# A minibinder for a ribonuclease P protein

The target was the ribonuclease P protein component from Microbacteriaceae.

Target sequence: MLDRAHRLALPTDFRRIIRRGTKQTSSLVVAYAAPSDRGLSRFGMVTSKAVGNAPTRNRVRRQLRAIAWEVKDNYSADFVIRALPAAAQSSWEELHTDVLRAIRTLGEQLQ

Starting binder: MSEEELNEFVLENYPEHLAYMAYRVSESAFNAMVSLLARLRAEGSEESEAELEKLRGMSPEEFEAFIQEYIKQQ

Modelled complex:
Amino acid sequence: MLDRAHRLALPTDFRRIIRRGTKQTSSLVVAYAAPSDRGLSRFGMVTSKAVGNAPTRNRVRRQLRAIAWEVKDNYSADFVIRALPAAAQSSWEELHTDVLRAIRTLGEQLQ
Amino acid sequence: MSEEELNEFVLENYPEHLAYMAYRVSESAFNAMVSLLARLRAEGSEESEAELEKLRGMSPEEFEAFIQEYIKQQ
């Protein structure tokens, strides 16, 4: 489970990352990243109604959080990850590979 | 409810609306939107909970229009 230290706590940080961060787009997600001022990574997840009904959105959000947990210590950056509709219909393996690639690309760009 | 808990509520329940509005409105308007959502949650009344659910059900475009009108009436 992604712990509180690795979750975005402030809506203003969420806005900053989306507006001023760098972006990676795939068929499954749009990921944003900005440098962290805290020395560790934090993550925010977006699942829209286009992704599906509430149970589907909750499942995708849990999947994204599980992926973020795996790499929470790999970078010092703040991320926002927005699921696209295709994320709900992807396999775990497809989503996992795609999101890890996006996070890695963004994290390496900010080093 | 603490400020931290209210912020978590907003991020958990309105992430699509926040993401859409991040580009659409000024920082002061964005903060007013967050404050509205937090206040409704903190009040906890039947009326406030109904309003929160109504807002959560809006499309991003409907939500933007609502927030812009709300701000004009402040």

All structures and outcomes described here were computed, and none was tested in an experiment.

## The binder's helical face

The first step changed A to G at position 19 and Y to D at position 23, and was predicted to be severely damaging. In the binder's helix 2, Y23 had rested against target I18 and hydrogen-bonded to its backbone, while A19 grazed target F14 and I18. The variant could not be placed reliably. Glycine may have loosened the helix, and aspartate offers little to a hydrophobic neighbour. The starting design remained the baseline.

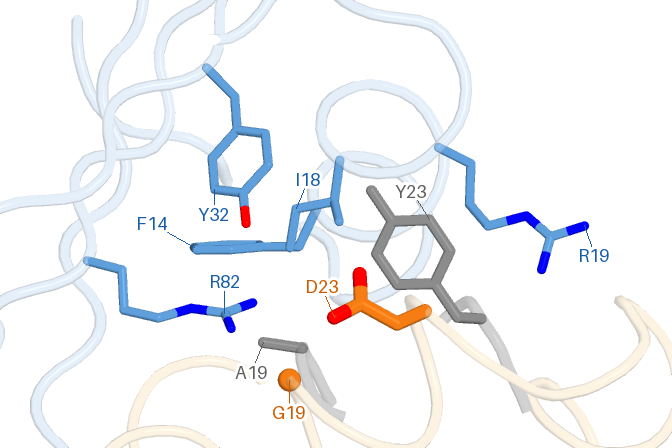
Y to D at position 23 and A to G at position 19 near target F14, I18 and Y32, with old side chains in gray, new ones in orange and target residues in blue. Each close-up shows one of several predicted models, with close polar atoms joined by dashes; a bond that most other predictions lack is treated as absent in the text.

With E to D at position 12 and V to I at position 34, the binder was predicted to bind more weakly. Residue 12, in helix 1, stayed at the fringe of target R61, and residue 34, in helix 3, still lay against target P11. Binder E3 and N7 gained contacts around target L10, while binder L11 left target A9 and P11, and binder P15 left target V46. These shifts gave no clear explanation, and neither substitution was kept.

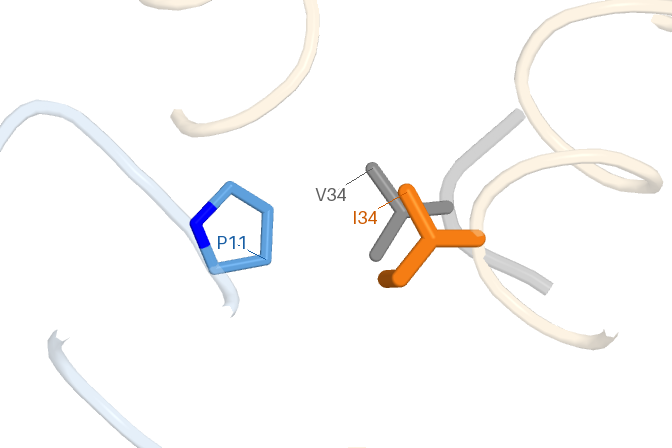
V to I at position 34 beside target P11.

Changing E to K at position 8 and E to I at position 12 brought a large predicted loss. Binder E8 had formed a salt bridge with target R4, and E12 had lain close to target R61 and R65. Removing these acids and adding a lysine probably made helix 1 a poor partner for the arginines. No dependable binding arrangement emerged.

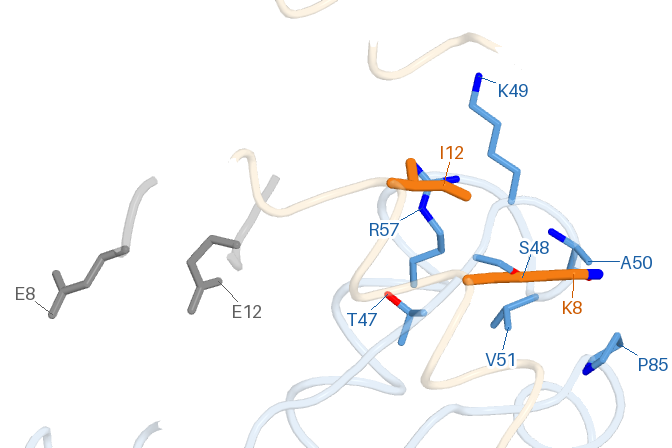
E to K at position 8 and E to I at position 12, overlaid on the earlier pose near target K49 and R57.

The next step, P to K at position 15 with R to D at position 56, left the binder far less likely to bind, by the model. P15 in helix 2 had nestled against target V46, whereas R56 in helix 4 had only brushed target K49. The variant's position was uncertain. A long, charged lysine may have fitted badly in place of the compact proline, though either substitution could have been responsible.

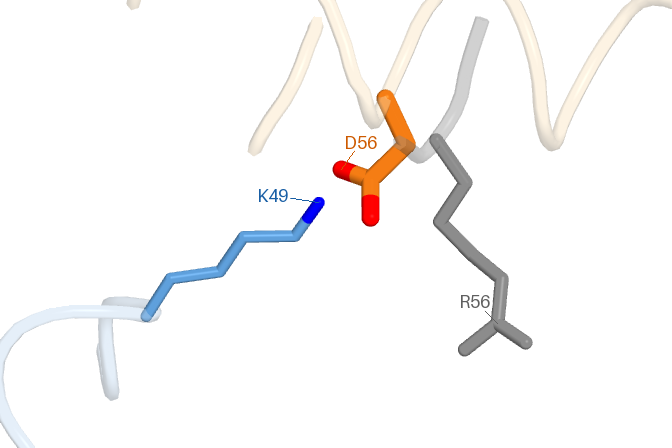
R to D at position 56, overlaid on the earlier pose beside target K49.

A predicted loss also followed L to V at position 11 with F to L at position 30. The shorter residue 11 kept target P11 and F14 but no longer reached A9, and residue 30, in helix 3, kept target R15 but lost P11. Binder L18 picked up target P11, while binder A22 lost target I18. The smaller side chains seemed to cover this largely nonpolar patch less well.

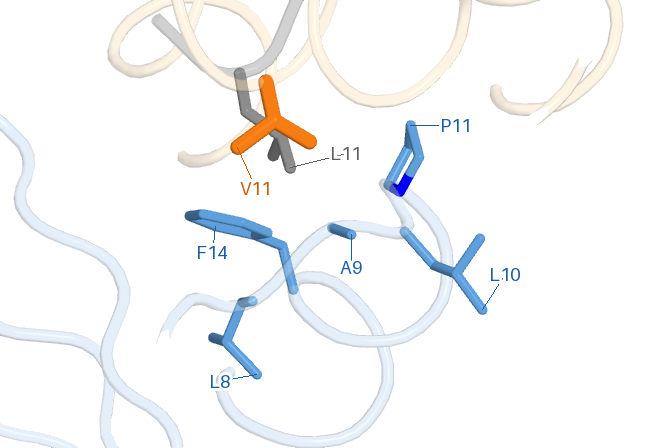
L to V at position 11 among target A9, P11 and F14.

Substituting L to Y at position 11 and A to Y at position 22 was predicted to weaken binding greatly. Binder L11 had fitted against target A9, P11 and F14. Binder A22 had sat against target R15 and I18, with a backbone hydrogen bond to R19. Tyrosine rings may have crowded these close approaches, and the model found no convincing complex. The baseline was still the starting design.

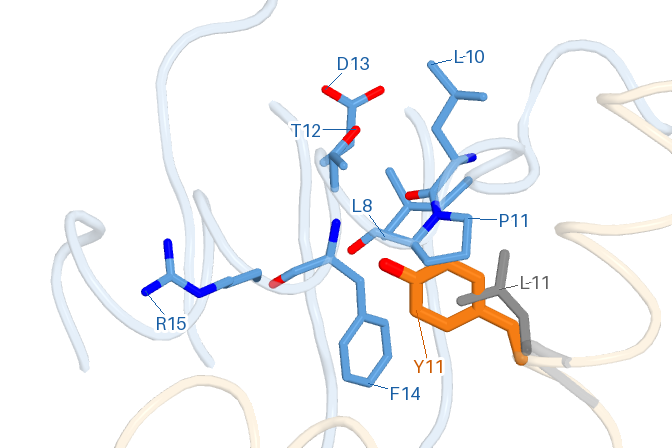
L to Y at position 11, overlaid on the earlier pose near target P11 and F14.

## Helices 2 and 3 and the target's P11–R19 stretch

The pairing of Y to A at position 23 with V to L at position 34 was predicted to be strongly advantageous, and it became the baseline. Alanine gave up the tyrosine's hydrogen bond and only skimmed target I18 and R19, while leucine maintained the contact with target P11. Binder N7 gained a hydrogen bond to the backbone of target A9, and binder E3 met target L10. Binder L11 and P15 lost the same contacts as in the second step, so those losses were not decisive in themselves. Leucine suits a helix better than valine, and removing the tyrosine may have let the binder settle differently, but the effects were not separated.

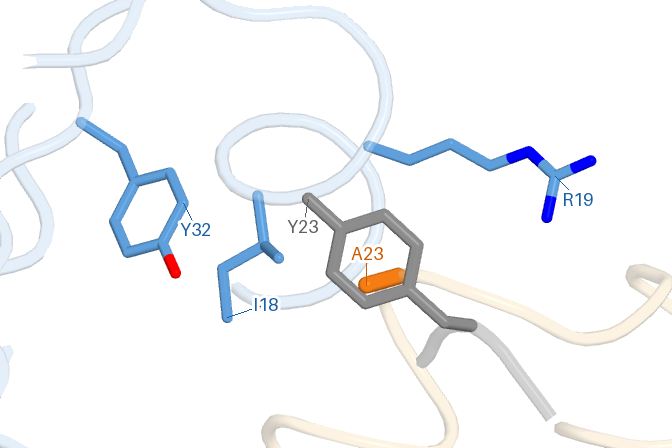
Y to A at position 23 near target I18, R19 and Y32.

Against this baseline, L to K at position 11 with E to K at position 27 was predicted to be very damaging. Binder L11 had leaned on target F14, and E27 in helix 3 had lain at the edge of target R15. The substitutions would put positive charge beside both an aromatic ring and an arginine, which may explain why no reliable placement was found.

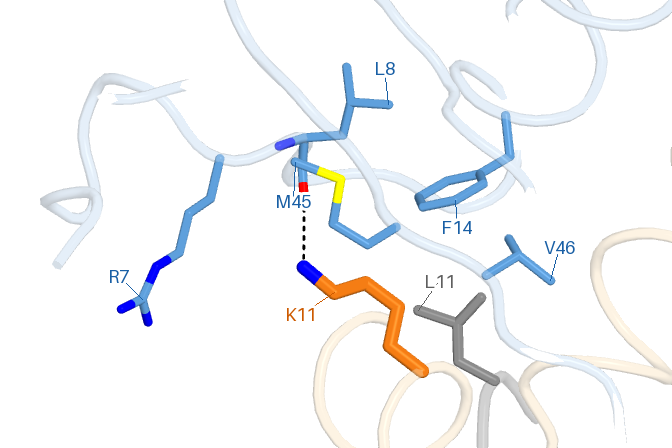
L to K at position 11 near target F14, M45 and V46.

The binder was much less likely to bind, by the model, after A to Q at position 23 and F to H at position 30. A23 had made little contact, but F30 had spread across target P11, T12 and R15. The variant had no well-defined binding mode. The smaller, more polar histidine was a plausible cause, although glutamine could not be ruled out.

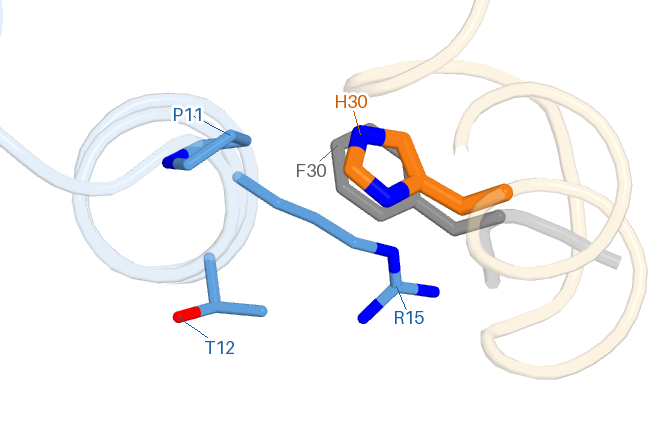
F to H at position 30 beside target P11, T12 and R15.

## Helix 1 and the target's amino-terminal segment

Exchanging E to V at position 4 and E to H at position 12 gave a predicted loss. In the baseline, binder E4 formed a salt bridge with target R4 and touched A9, while binder E12 paired with target R57 and R61. Neither replacement held a lasting contact, and binder E3 and E16 lost target L10 and K49, respectively. The acids appeared to tether helix 1 to these basic sites.

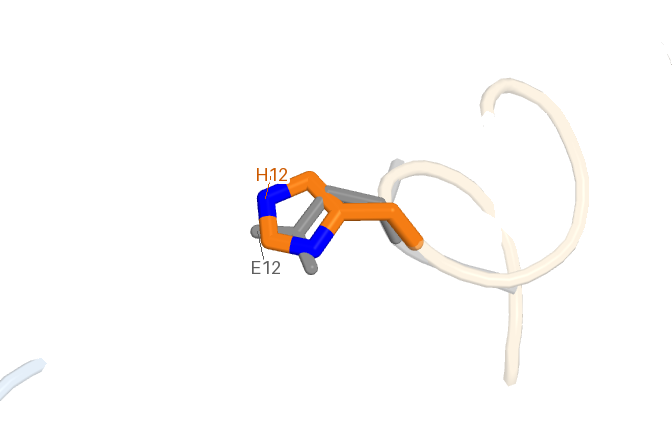
E to H at position 12, with the old binder overlaid on the new pose and no target residue close enough to draw.

A variant with E to L at position 4 and N to S at position 7 was predicted to bind far more weakly. Binder N7 had hydrogen-bonded to the backbone of target A9 while lying against A9, L10, P11 and F14. Serine was probably too short to do both jobs, and leucine could not pair with target R4. The model could not settle on a complex.

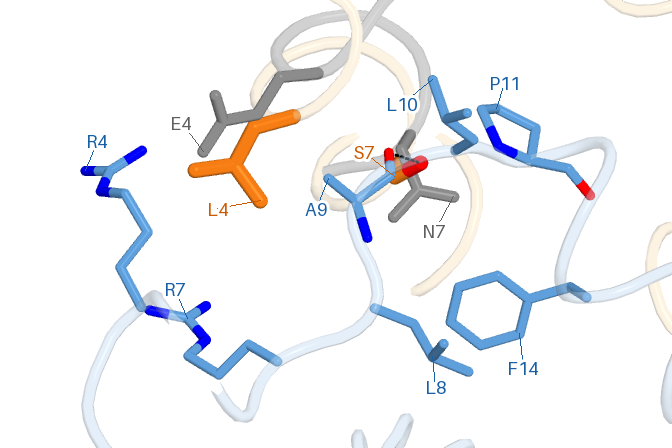
N to S at position 7 and E to L at position 4 near target R4, A9 and P11.

At the same sites, E to F at position 4 and N to G at position 7 produced a large predicted loss. Phenylalanine lay against target R4 and A9 without the salt bridge, and glycine lost the hydrogen bond, hardly reaching target A9 and P11. Binder A23 gained a backbone hydrogen bond to target R19, but binder E16 lost target K49. Nonpolar contact apparently could not replace the polar interactions.

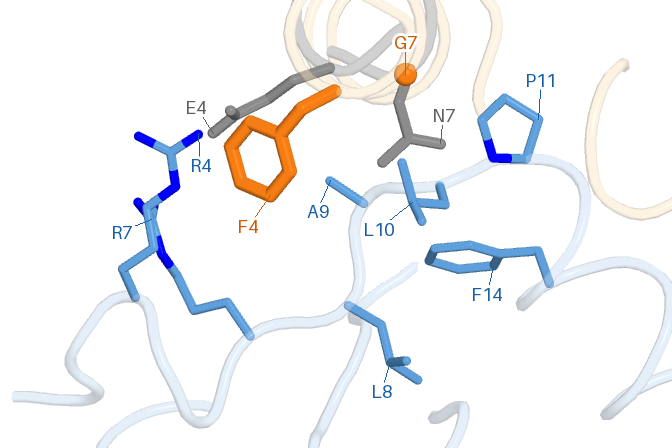
N to G at position 7 and E to F at position 4 near target R4, A9 and P11.

The combination of E to D at position 4 and L to S at position 34 was predicted to be highly damaging. Aspartate kept the charge but made no persistent contact, suggesting that reach mattered too. Serine scarcely met target P11, where leucine had offered a nonpolar surface. The hydrogen bond from binder N7 and the contact between binder E16 and target K49 also disappeared. The baseline stayed unchanged.

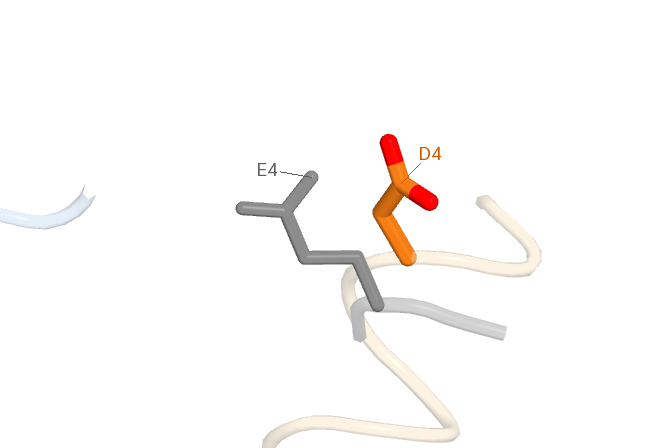
E to D at position 4, with the old binder overlaid on the new pose and no target residue within drawing range.

## Helix 2 and its neighbours

Changing E to Q at position 16 and E to S at position 43 made binding far less likely, by the model. Binder E16 had rested on target S48 and K49, which glutamine only grazed. Residue 43, in helix 3, had no stable target contact in either form. Losing an acid beside a lysine was a likely contributor, though a less negative binder may also have been less attracted to this basic target overall.

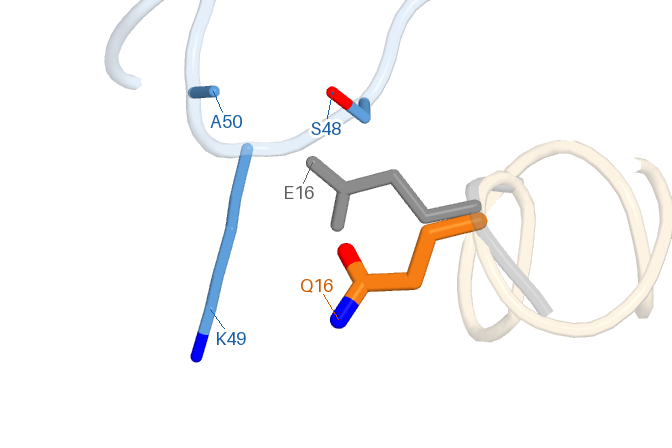
E to Q at position 16 beside target S48, K49 and A50.

The step with A to I at position 19 and A to E at position 23 was predicted to be advantageous, and both were carried forward. Each alanine had been at the margin of the interface. Isoleucine now reached target I18, V46 and R82, while glutamate lay along target I18 and hydrogen-bonded to Y32. The longer side chains seemed to fill unused space, outweighing the loss of the binder's N7 hydrogen bond and its L18 packing against target F14.

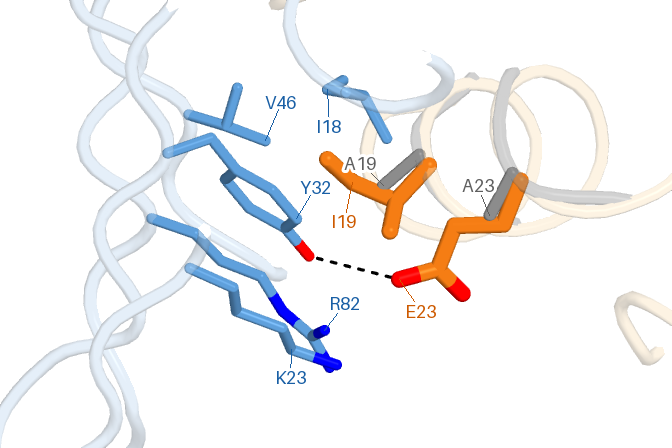
A to I at position 19 and A to E at position 23 among target I18, Y32, V46 and R82.

Introducing L to K at position 18 and L to K at position 34 led to a heavy predicted loss. Binder L18 had been in slight contact with target F14, and L34 had rested on target P11. Lysines were probably ill suited to this nonpolar patch on a positively charged protein, and the variant could not be positioned with any certainty.

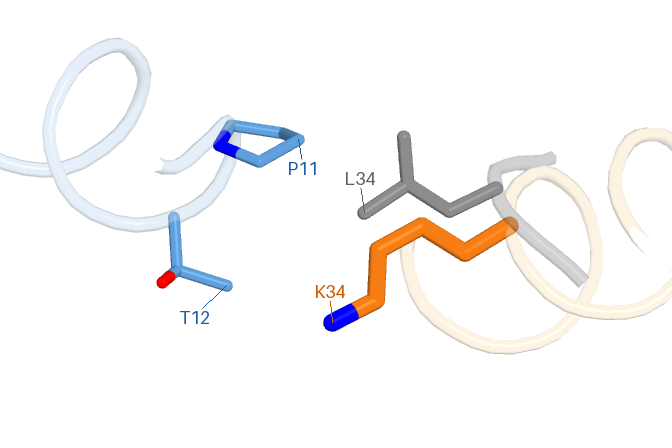
L to K at position 34, overlaid on the earlier pose beside target P11 and T12.

With L to F at position 18 and V to G at position 25, the binder was predicted to bind more tightly, and this became the baseline. Phenylalanine lay against both target P11 and F14. Glycine, in the loop after helix 2, preserved the backbone hydrogen bonds to target R15 and R19. Binder N7 regained its hydrogen bond, binder L11 reached target V46, and binder E23 traded target Y32 for a salt bridge with target K23, while E3 and N7 left target L10. The larger ring offered the most direct explanation, though glycine may have eased the turn.

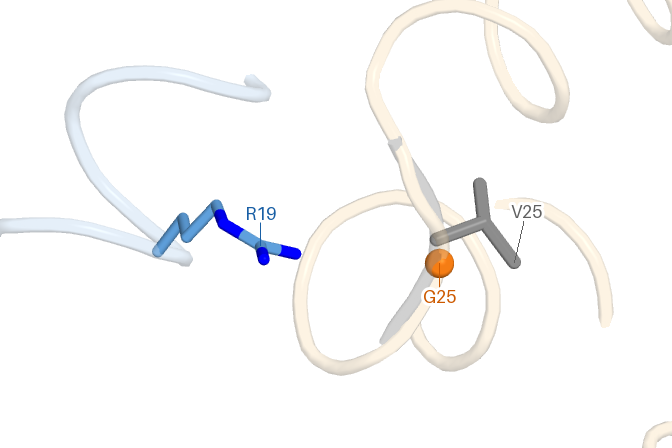
V to G at position 25 beside target R19.

Trimming E to G at position 23 and L to A at position 34 was predicted to be damaging. Glycine retained a backbone hydrogen bond to target R19 but lost the contact with target I18 and the salt bridge to target K23. Alanine no longer stayed against target P11. Both side chains had probably been contributing, and they were retained.

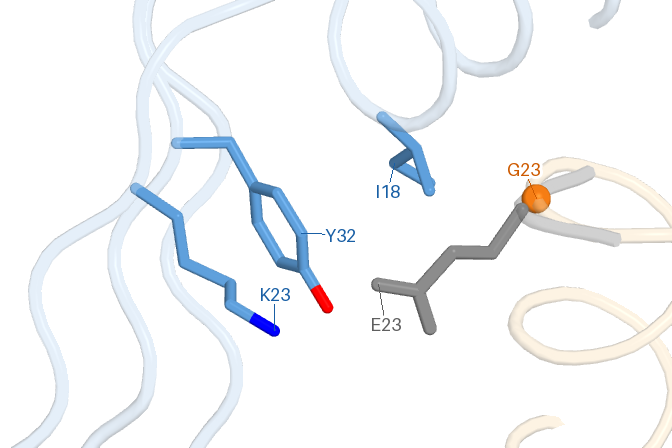
E to G at position 23 near target I18, K23 and Y32.

After E to M at position 3 and N to W at position 7, the binder was predicted to bind more weakly. Binder E3 had been peripheral, and methionine found no steady partner. Tryptophan still met target P11 and F14 but lost A9 and its backbone hydrogen bond, while binder F18 lost target P11. Extra bulk seemed a poor substitute for the asparagine's amide, and the baseline stood.

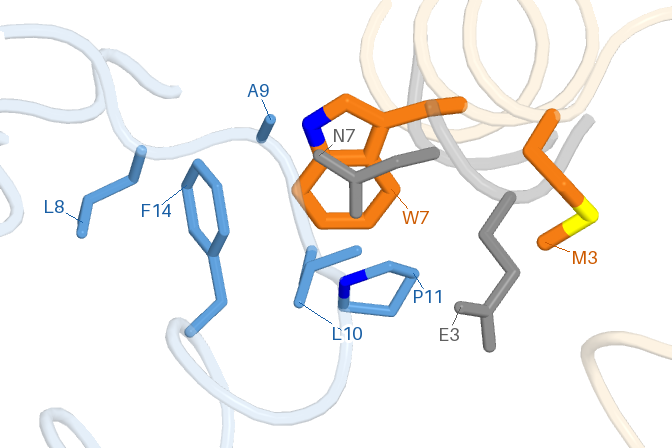
N to W at position 7 and E to M at position 3 near target A9, P11 and F14.

## The interface as a whole

The best design carried L to F at position 18, A to I at position 19, Y to E at position 23, V to G at position 25 and V to L at position 34. It had a confidently modelled interface and was predicted to bind far more tightly than the starting design.

Final binder: MSEEELNEFVLENYPEHFIYMAERGSESAFNAMLSLLARLRAEGSEESEAELEKLRGMSPEEFEAFIQEYIKQQ

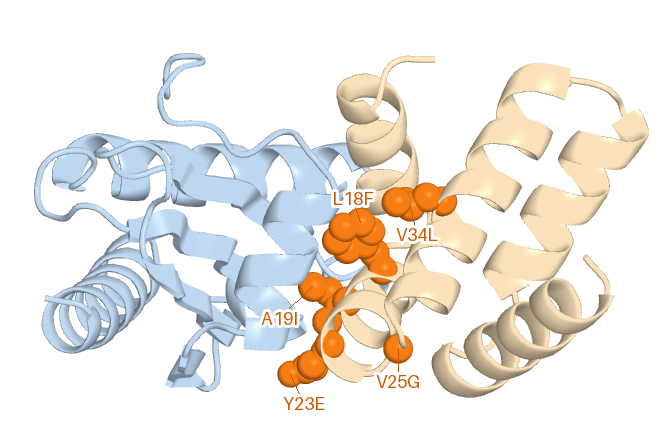
The final complex, with the target in pale blue, the binder in pale orange and side chains that differ from the start as orange spheres.

Because substitutions came in pairs, each preference was an inference. The predictions favored nonpolar cover for target P11, F14, I18 and V46, supplied by binder L11, F18, I19, F30 and L34. They also favored a compact P15 and a small A22, with the backbone at binder position 25 hydrogen-bonded to target R15 and R19.

Around this core, the predictions favored long acidic side chains: binder E4 for target R4, E12 for R57 and R61, E16 for K49, and E23 for K23, although alanine also served at position 23. Asparagine was preferred at binder position 7, where it could bond to the backbone of target A9. They argued against adding lysines to the binding face, neutralizing or shortening the glutamates at positions 4, 12 and 16, placing bulky rings at positions 7, 11 and 22, and using smaller or polar side chains at positions 30 and 34.